The target is a class I SAM-dependent methyltransferase.

Target sequence: MAFTESDVYNNEAFFKQYMKRRYRENSPNESIEKPAFFQLIGDVKGKKILDLGCGDAKFGEELLEKDCHSYTGIEGSELMYENAKKQLENQNGTVHFLNLKDYTYPPATFDLVTSRLALHYIEHLDTIFQNVFQTLKTNGTFTFSVQHPVITSSFESLQTSDKRTSWLVDDYFKLGKRVEPWIDQEVIKYHRTTEEYFTLLQQAGFTITSLKEATPNPAYFQNEEEYKRRLRIPLFLLFSCTK

Starting nanobody, numbered sequentially along the chain: QVQLVESGGGLVQAGDSLRLSCAASGRPVSTGGIGWFRQALGKEREFVAVIIGDQGIIYYTDSVKGRFTISRDNAKNTVYLQMNSLKPEDTAVYYCARLLLYIGDSYSNPRFYGYWGQGTQVTVSS

Backbone model:
Amino acid sequence: MAFTESDVYNNEAFFKQYMKRRYRENSPNESIEKPAFFQLIGDVKGKKILDLGCGDAKFGEELLEKDCHSYTGIEGSELMYENAKKQLENQNGTVHFLNLKDYTYPPATFDLVTSRLALHYIEHLDTIFQNVFQTLKTNGTFTFSVQHPVITSSFESLQTSDKRTSWLVDDYFKLGKRVEPWIDQEVIKYHRTTEEYFTLLQQAGFTITSLKEATPNPAYFQNEEEYKRRLRIPLFLLFSCTK
Amino acid sequence: QVQLVESGGGLVQAGDSLRLSCAASGRPVSTGGIGWFRQALGKEREFVAVIIGDQGIIYYTDSVKGRFTISRDNAKNTVYLQMNSLKPEDTAVYYCARLLLYIGDSYSNPRFYGYWGQGTQVTVSS
């Protein structure tokens, strides 16, 4: 993000607006990513769950309603952390305001680790995967979603209308930092190929059990034209792995 | 209302100690991130120290490591900066602020902070 000196003192309003846009209810996150994610994690009854980049913990509340044993969320946004605390009030859920790299991952503790649309913000993902491997019980599962590498390869296509039917793939094999333009601001993400995600998981010791690109399901769309548009560009990449 | 108020600044001699306080209201210091920054005359605001989250993760800038200690008192909802072996280059206005986004090394960048206090002057004479 670019700041003038006067902007330093007013950051809270900017981050409030940033997070509000990230968590819109009518986004593809709700119609495409979320159903695919729930399908991959399956039955959560009785499971101890760690959720990396939990946002406001609406996902955590759903897991608790499905009778998971306990839910622990890690969130780096102070605003979303405060919302998550309120969301989980009087439930068996805990949230920590932390960077994923600084959480003390207890060994062999969780049955399921989840991360939804958070890991593409992480520069050193290899360290995170190693930590997840250590904190999972034997036969525990790790399931995560990221913005699809097709999308993260280049954000140049965001300079057109919001109803895109194609996406410019550029610099696909150039791993690393990407800057997503936002109204008057910029957001940093880290581009990785599908192969790089796969390789990092294997290097951490995981057995990869599923890879999904979240094929849109017409049951989650009220508008057939929008459903057909979403079939044209893959927005999400999901992995499920076992220890 | 979320607010931070610094106190404890003053004029001291090189080698002296000073303790700054950052009194918080509206949100607890026990679960949030509270950082100290300083701004010398004619310079940009520079990271000094931060204490983050319920696990109490602490970072210091290299120039103060071993001399400054950040701590917090959850009952008083206050974060402290104990400054020992003060040097003339520590002269600055000291600000505390609340970390809004904790990613990468954002804890060292003032653009990721908000709810800045008014500042307290620390002057170290030789």

All structures and binding effects here are predictions from modelled interfaces, not measurements.

The first step was Tyr59Arg in the binder's CDR2, where the tyrosine hydrogen-bonded to the target's Lys101 and Asp102. The edit was predicted to be harmless. Arginine formed a salt bridge with Asp102 but lost the bond to Lys101, perhaps an even trade, and the parent sequence stayed as it was.

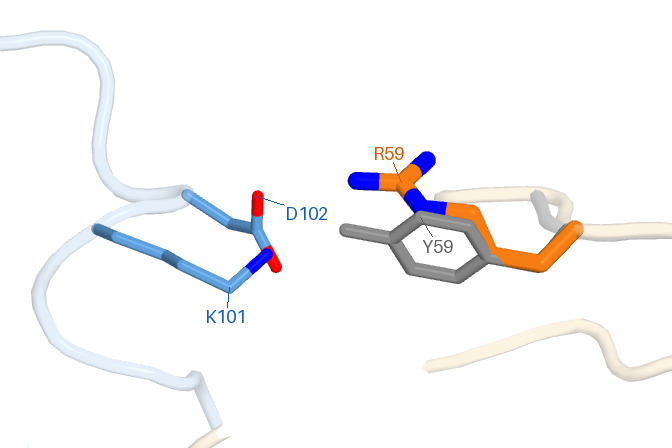
Tyr59Arg beside the target's Lys101 and Asp102, with the old side chain gray, the new one orange and target residues blue. These views use one predicted model apiece and draw its polar contacts as dashes; a bond that most other predictions lack is treated as absent in the text.

Phe112Trp and Tyr113Asp came together in CDR3. Phe112 rested against the target's Phe15, and the backbone of Tyr113 bonded to its Asn11. The pair was predicted to impair binding severely and was dropped. The variant had no reliable docked position, so neither the larger ring nor the new charge could be singled out.

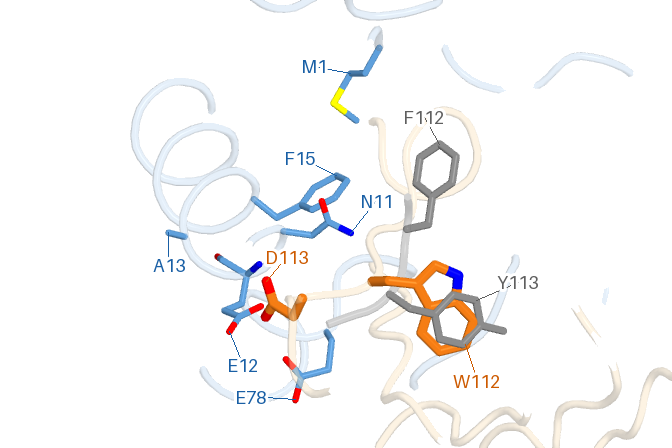
Phe112Trp and Tyr113Asp, overlaid on the parent's pose near the target's Asn11, Glu12 and Phe15.

Asp54Tyr changed a CDR2 residue that touched and hydrogen-bonded to His96 on a target strand. It was predicted to be harmful and was set aside. Tyrosine still lay against His96, but the hydrogen bond was gone, as was the binder's packing on the target's Glu12. These losses may have outweighed new contacts with the target's Thr104 and Phe14.

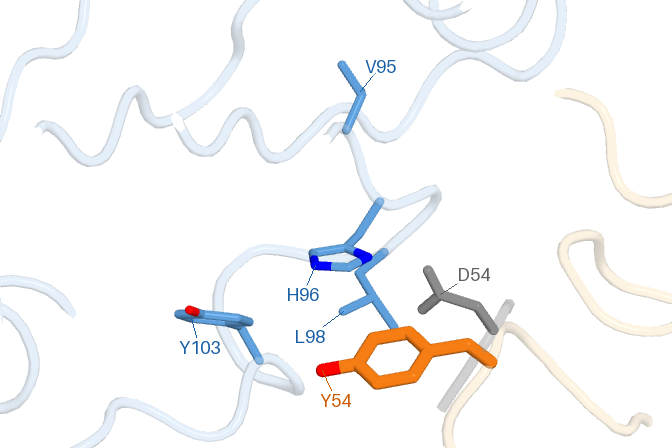
Asp54Tyr with the target's His96, Leu98 and Tyr103.

Ile57Val shortened a CDR2 side chain that leaned on the target's Asp102. This edit was predicted to improve binding and entered the parent sequence. Valine kept the contact, while the binder's Tyr59 settled against Asp102 and its Gln55 bonded to the backbone of the target's Thr104. A few other contacts lapsed, but the smaller residue may have let the loop sit more comfortably.

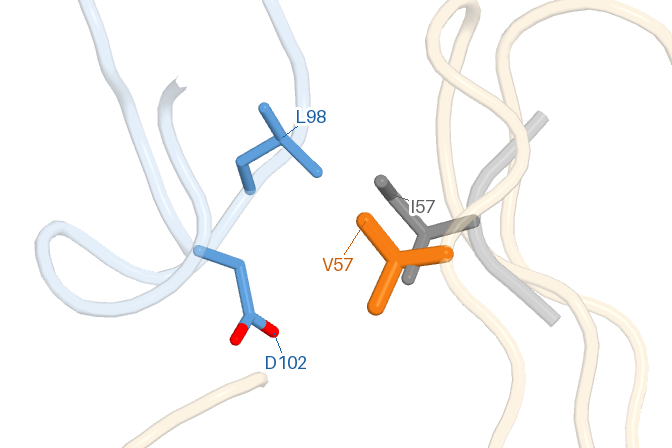
Ile57Val near the target's Leu98 and Asp102.

Next came Tyr102Thr in CDR3. The tyrosine lay across the target's Leu98, Asn99, Lys101 and Asp102, hydrogen-bonding to Asp102 and, backbone to backbone, to Gly76. The change was predicted to be helpful and was kept. Threonine preserved the backbone bond and nestled against Gly76, Phe97, Leu98 and Asn99, while the binder's Ile103 reached the target's Tyr121. A compact side chain probably let CDR3 fit more closely.

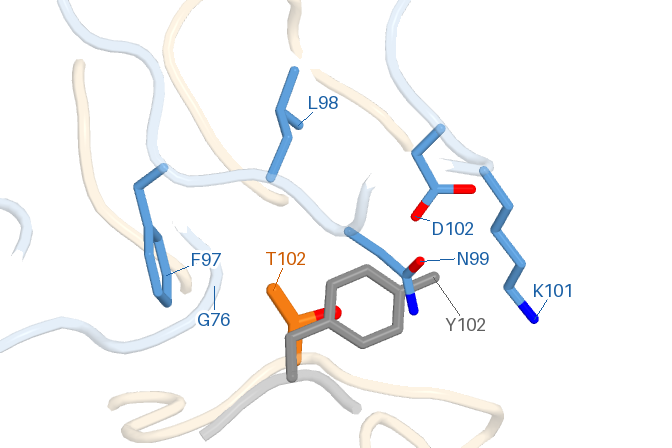
Tyr102Thr among the target's Gly76, Phe97, Leu98, Asn99 and Asp102.

Gly33Leu added a side chain in CDR1, where the glycine only grazed the target's Phe97. The prediction was a large loss of binding, and glycine stayed. Leucine did contact Phe97, but the binder's Ile52 and Leu99 both came away from that ring. The newcomer seems to have crowded a patch that was already well covered.

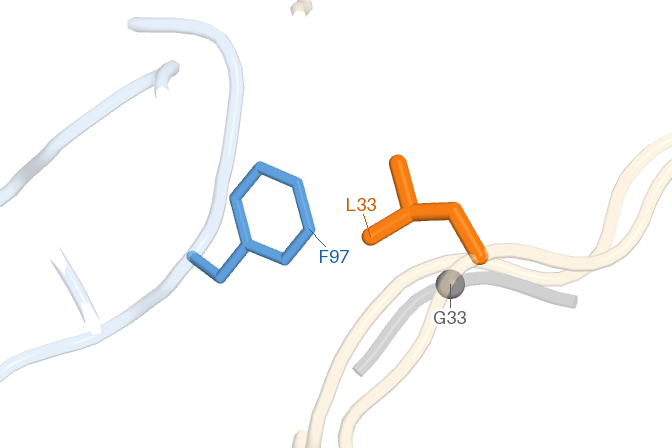
Gly33Leu next to the target's Phe97.

The following step combined Thr31Gly in CDR1 with Gly104Asn in CDR3. Thr31 sat against the target's Tyr81, and Gly104 bonded through its backbone to the target's Asn99 and Lys101. Together the edits were predicted to improve binding, and both were carried forward. Gly31 only brushed Tyr81 and Phe97. Asn104 retained the backbone bonds and added hydrogen bonds to the backbone of the target's Tyr121 and Glu123. An amide suits exposed backbone, which could explain the gain, though neither edit was tested alone.

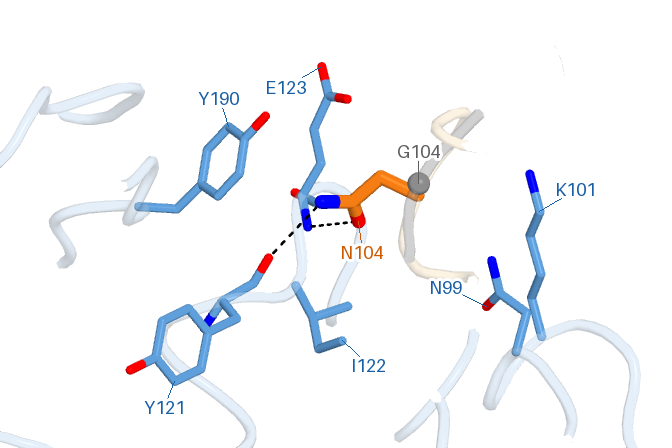
Gly104Asn with the target's Asn99, Lys101, Tyr121 and Glu123.

Thr102Tyr put the original residue back where threonine fitted against the target's Gly76 and its Phe97 to Asn99 stretch. The reversal was predicted to be very harmful and was rejected. Tyrosine regained its hydrogen bond to the target's Asp102 but gave up the packing on Gly76, and the binder's Asn104 lost its backbone bond to Lys101. The ring plausibly got in the way of the loop's close fit.

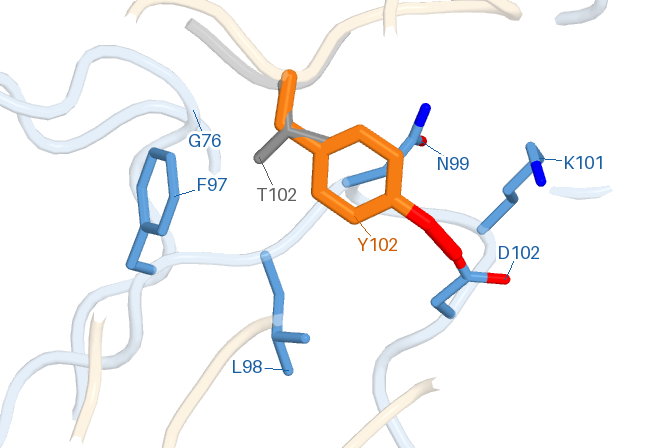
Thr102Tyr with the target's Gly76, Asn99, Lys101 and Asp102.

Thr102Lys placed a long, charged side chain at the same site, where threonine's backbone bonded to the target's Gly76. Binding was predicted to be badly impaired, so threonine remained. No dependable complex emerged, but the results for both lysine and tyrosine suggested limited room here.

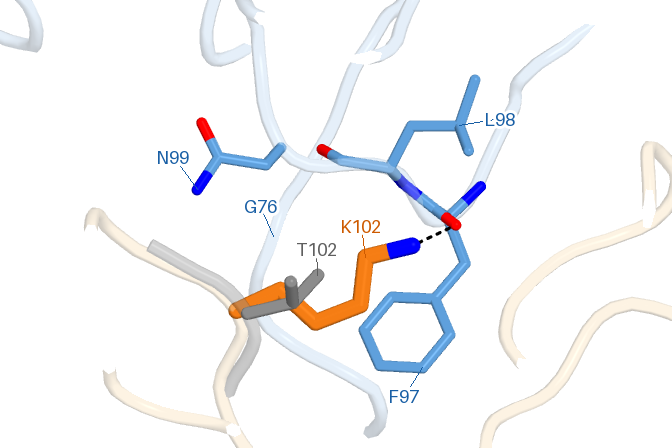
Thr102Lys beside the target's Gly76, Phe97, Leu98 and Asn99.

At the end of CDR3, Tyr115Arg replaced a residue that touched and hydrogen-bonded to Glu12 on a target helix. It was predicted to be harmless and was not adopted. Arginine made a salt bridge with Glu12, apparently just exchanging one adequate partner of the carboxylate for another.

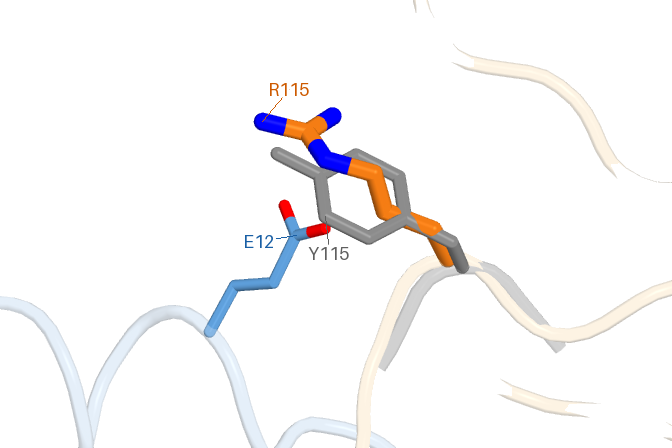
Tyr115Arg facing the target's Glu12.

Tyr59His in CDR2 was paired with Leu101Tyr in CDR3. Tyr59 bonded to the target's Asp102, while Leu101 lay against its Phe15 and Ser77. This combination was predicted to do serious harm and was discarded. The binder's placement became uncertain. Tyrosine may have been too bulky for the leucine's site, but the histidine could also have contributed.

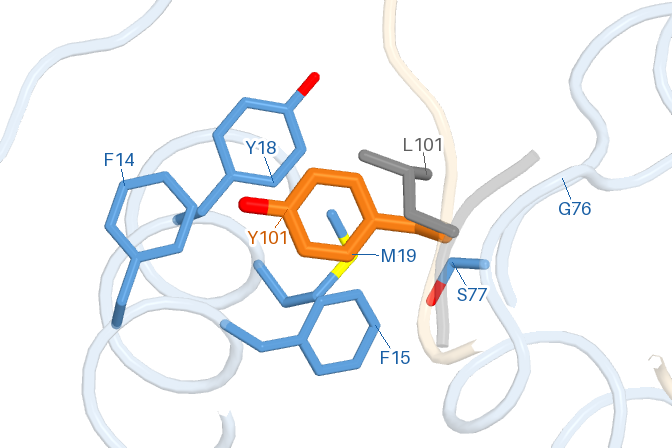
Leu101Tyr, overlaid on the parent's pose near the target's Phe15, Tyr18 and Ser77.

Gly32Val altered another CDR1 glycine that lightly brushed the target's Phe97. It was predicted to impair binding greatly, and the parent sequence was retained. Valine found no stable contact, the binder shifted, and its Arg27 no longer rested on the target's Glu78 and Glu82. A branched side chain may have disrupted a loop shape that glycine allowed.

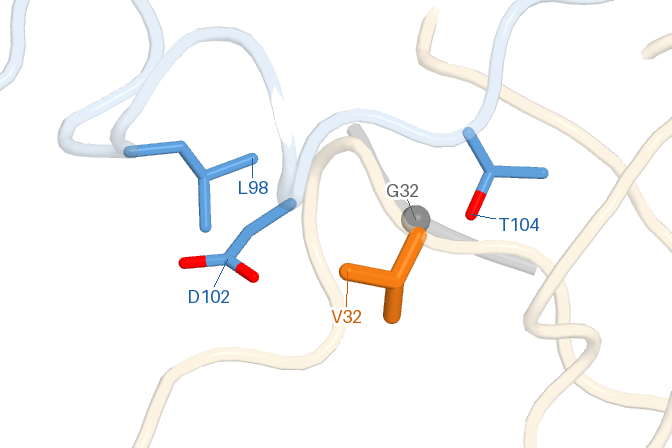
Gly32Val, with the parent overlaid on the variant's pose and the target's Leu98, Asp102 and Thr104 drawn.

In CDR2, Gln55Tyr swapped a residue that rested on the target's Leu98. The predicted effect was neutral, and glutamine stayed. Tyrosine touched both Leu98 and the target's Tyr103, while the binder's Arg111 left the target's Phe3. There seemed to be room for a ring, with little reward for it.

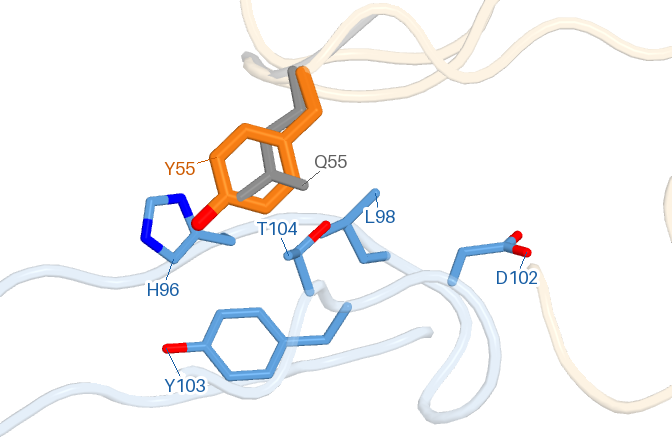
Gln55Tyr near the target's Leu98 and Tyr103.

Gly53Glu in CDR2 arrived with Leu100Phe in CDR3. Gly53 skimmed the target's Phe97 and Leu98, while Leu100 pressed on its Phe15 and shared a backbone hydrogen bond with its Glu78. The pair was predicted to be strongly harmful and was not kept. No trustworthy binding mode was found. A charge beside hydrophobic residues or a ring in the leucine's place could each have been responsible.

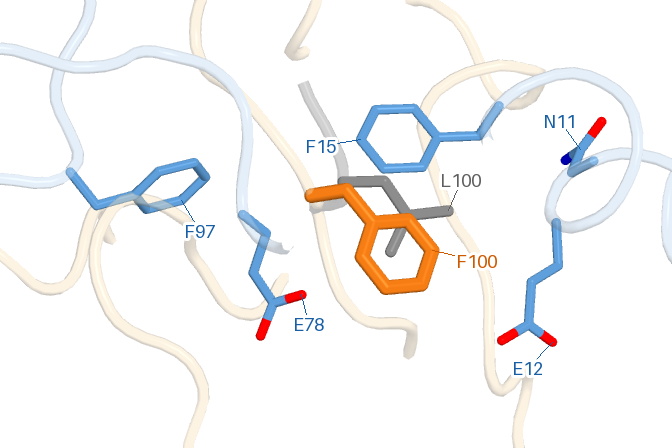
Leu100Phe, overlaid on the parent's pose near the target's Phe15, Glu78 and Phe97.

Leu100Tyr and Leu101Gly changed the adjacent CDR3 leucines, both of which contacted the target's Phe15. They were predicted to weaken binding sharply, so the leucines remained. Tyr100 held the backbone bond to the target's Glu78, but neither new residue packed against Phe15. Losing that hydrophobic cover likely cost more than a new salt bridge from the binder's Arg98 to Glu78 returned.

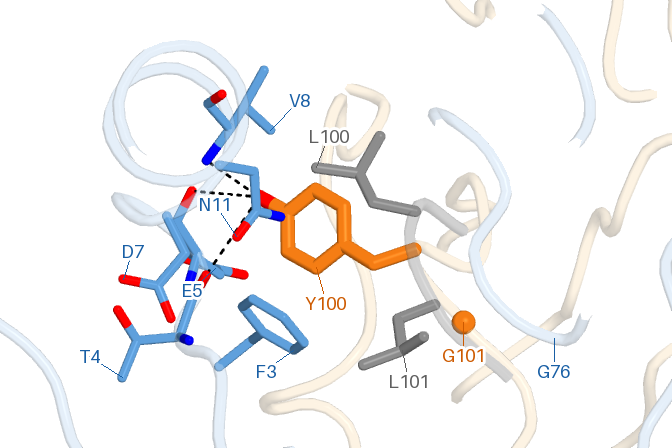
Leu100Tyr and Leu101Gly with the target's Phe3, Val8, Asn11 and Gly76.

Asp54Glu in CDR2 was tried with Arg111Asn in CDR3. Asp54 hydrogen-bonded to the target's His96, and Arg111 lay against its Phe3. The edits were predicted to be harmless together, and the parent sequence stood. Glutamate hardly touched His96, whereas asparagine bonded to the backbone of Phe3 and, through its own backbone, to the target's Asn11. A loss and a gain may have cancelled.

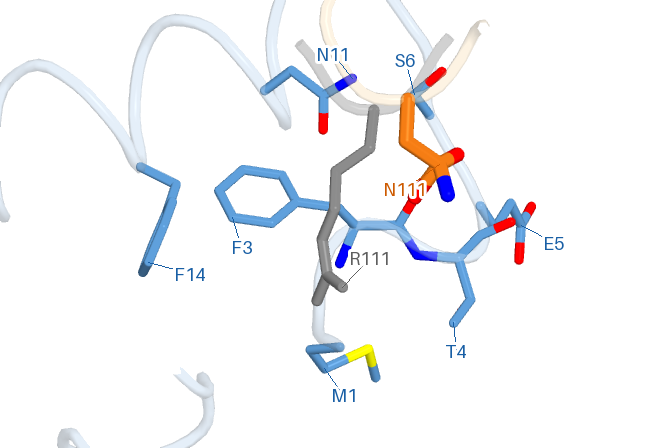
Arg111Asn with the target's Phe3, Thr4 and Asn11.

The best design overall carried Thr31Gly, Ile57Val, Tyr102Thr and Gly104Asn. It had a confidently modelled interface and was predicted to bind far better than the starting nanobody.

Final sequence: QVQLVESGGGLVQAGDSLRLSCAASGRPVSGGGIGWFRQALGKEREFVAVIIGDQGVIYYTDSVKGRFTISRDNAKNTVYLQMNSLKPEDTAVYYCARLLLTINDSYSNPRFYGYWGQGTQVTVSS

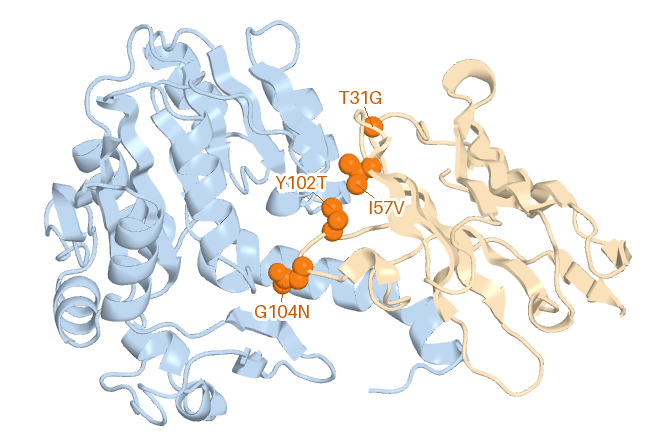
The final complex, with the target pale blue, the binder pale orange and side chains that differ from the start shown as orange spheres.

For this target, the predictions favor a close-fitting CDR3. Binder positions 100 and 101 did best as leucines against the target's Phe15, although alternatives were only tried in paired edits. Position 102 favored compact threonine over tyrosine or lysine, with backbone bonds from positions 100 and 102 anchoring the loop to the target's Glu78 and Gly76. Asparagine at 104, introduced alongside glycine at 31, supplied polar contacts to the backbone of the target's Tyr121 and Glu123.

Around that core, the predictions favor hydrophobic Ile52 and Leu99 on the target's Phe97, a short hydrogen-bonding residue at binder position 54 for its His96, and valine at 57 beside its Asp102. Binder positions 59 and 115 accepted either tyrosine or arginine opposite target carboxylates, and 55 tolerated a ring, all without a gain. The main things to avoid are bulky replacements for the CDR1 glycines at 32 and 33, a large residue at 102, and edits that uncover the target's Phe15.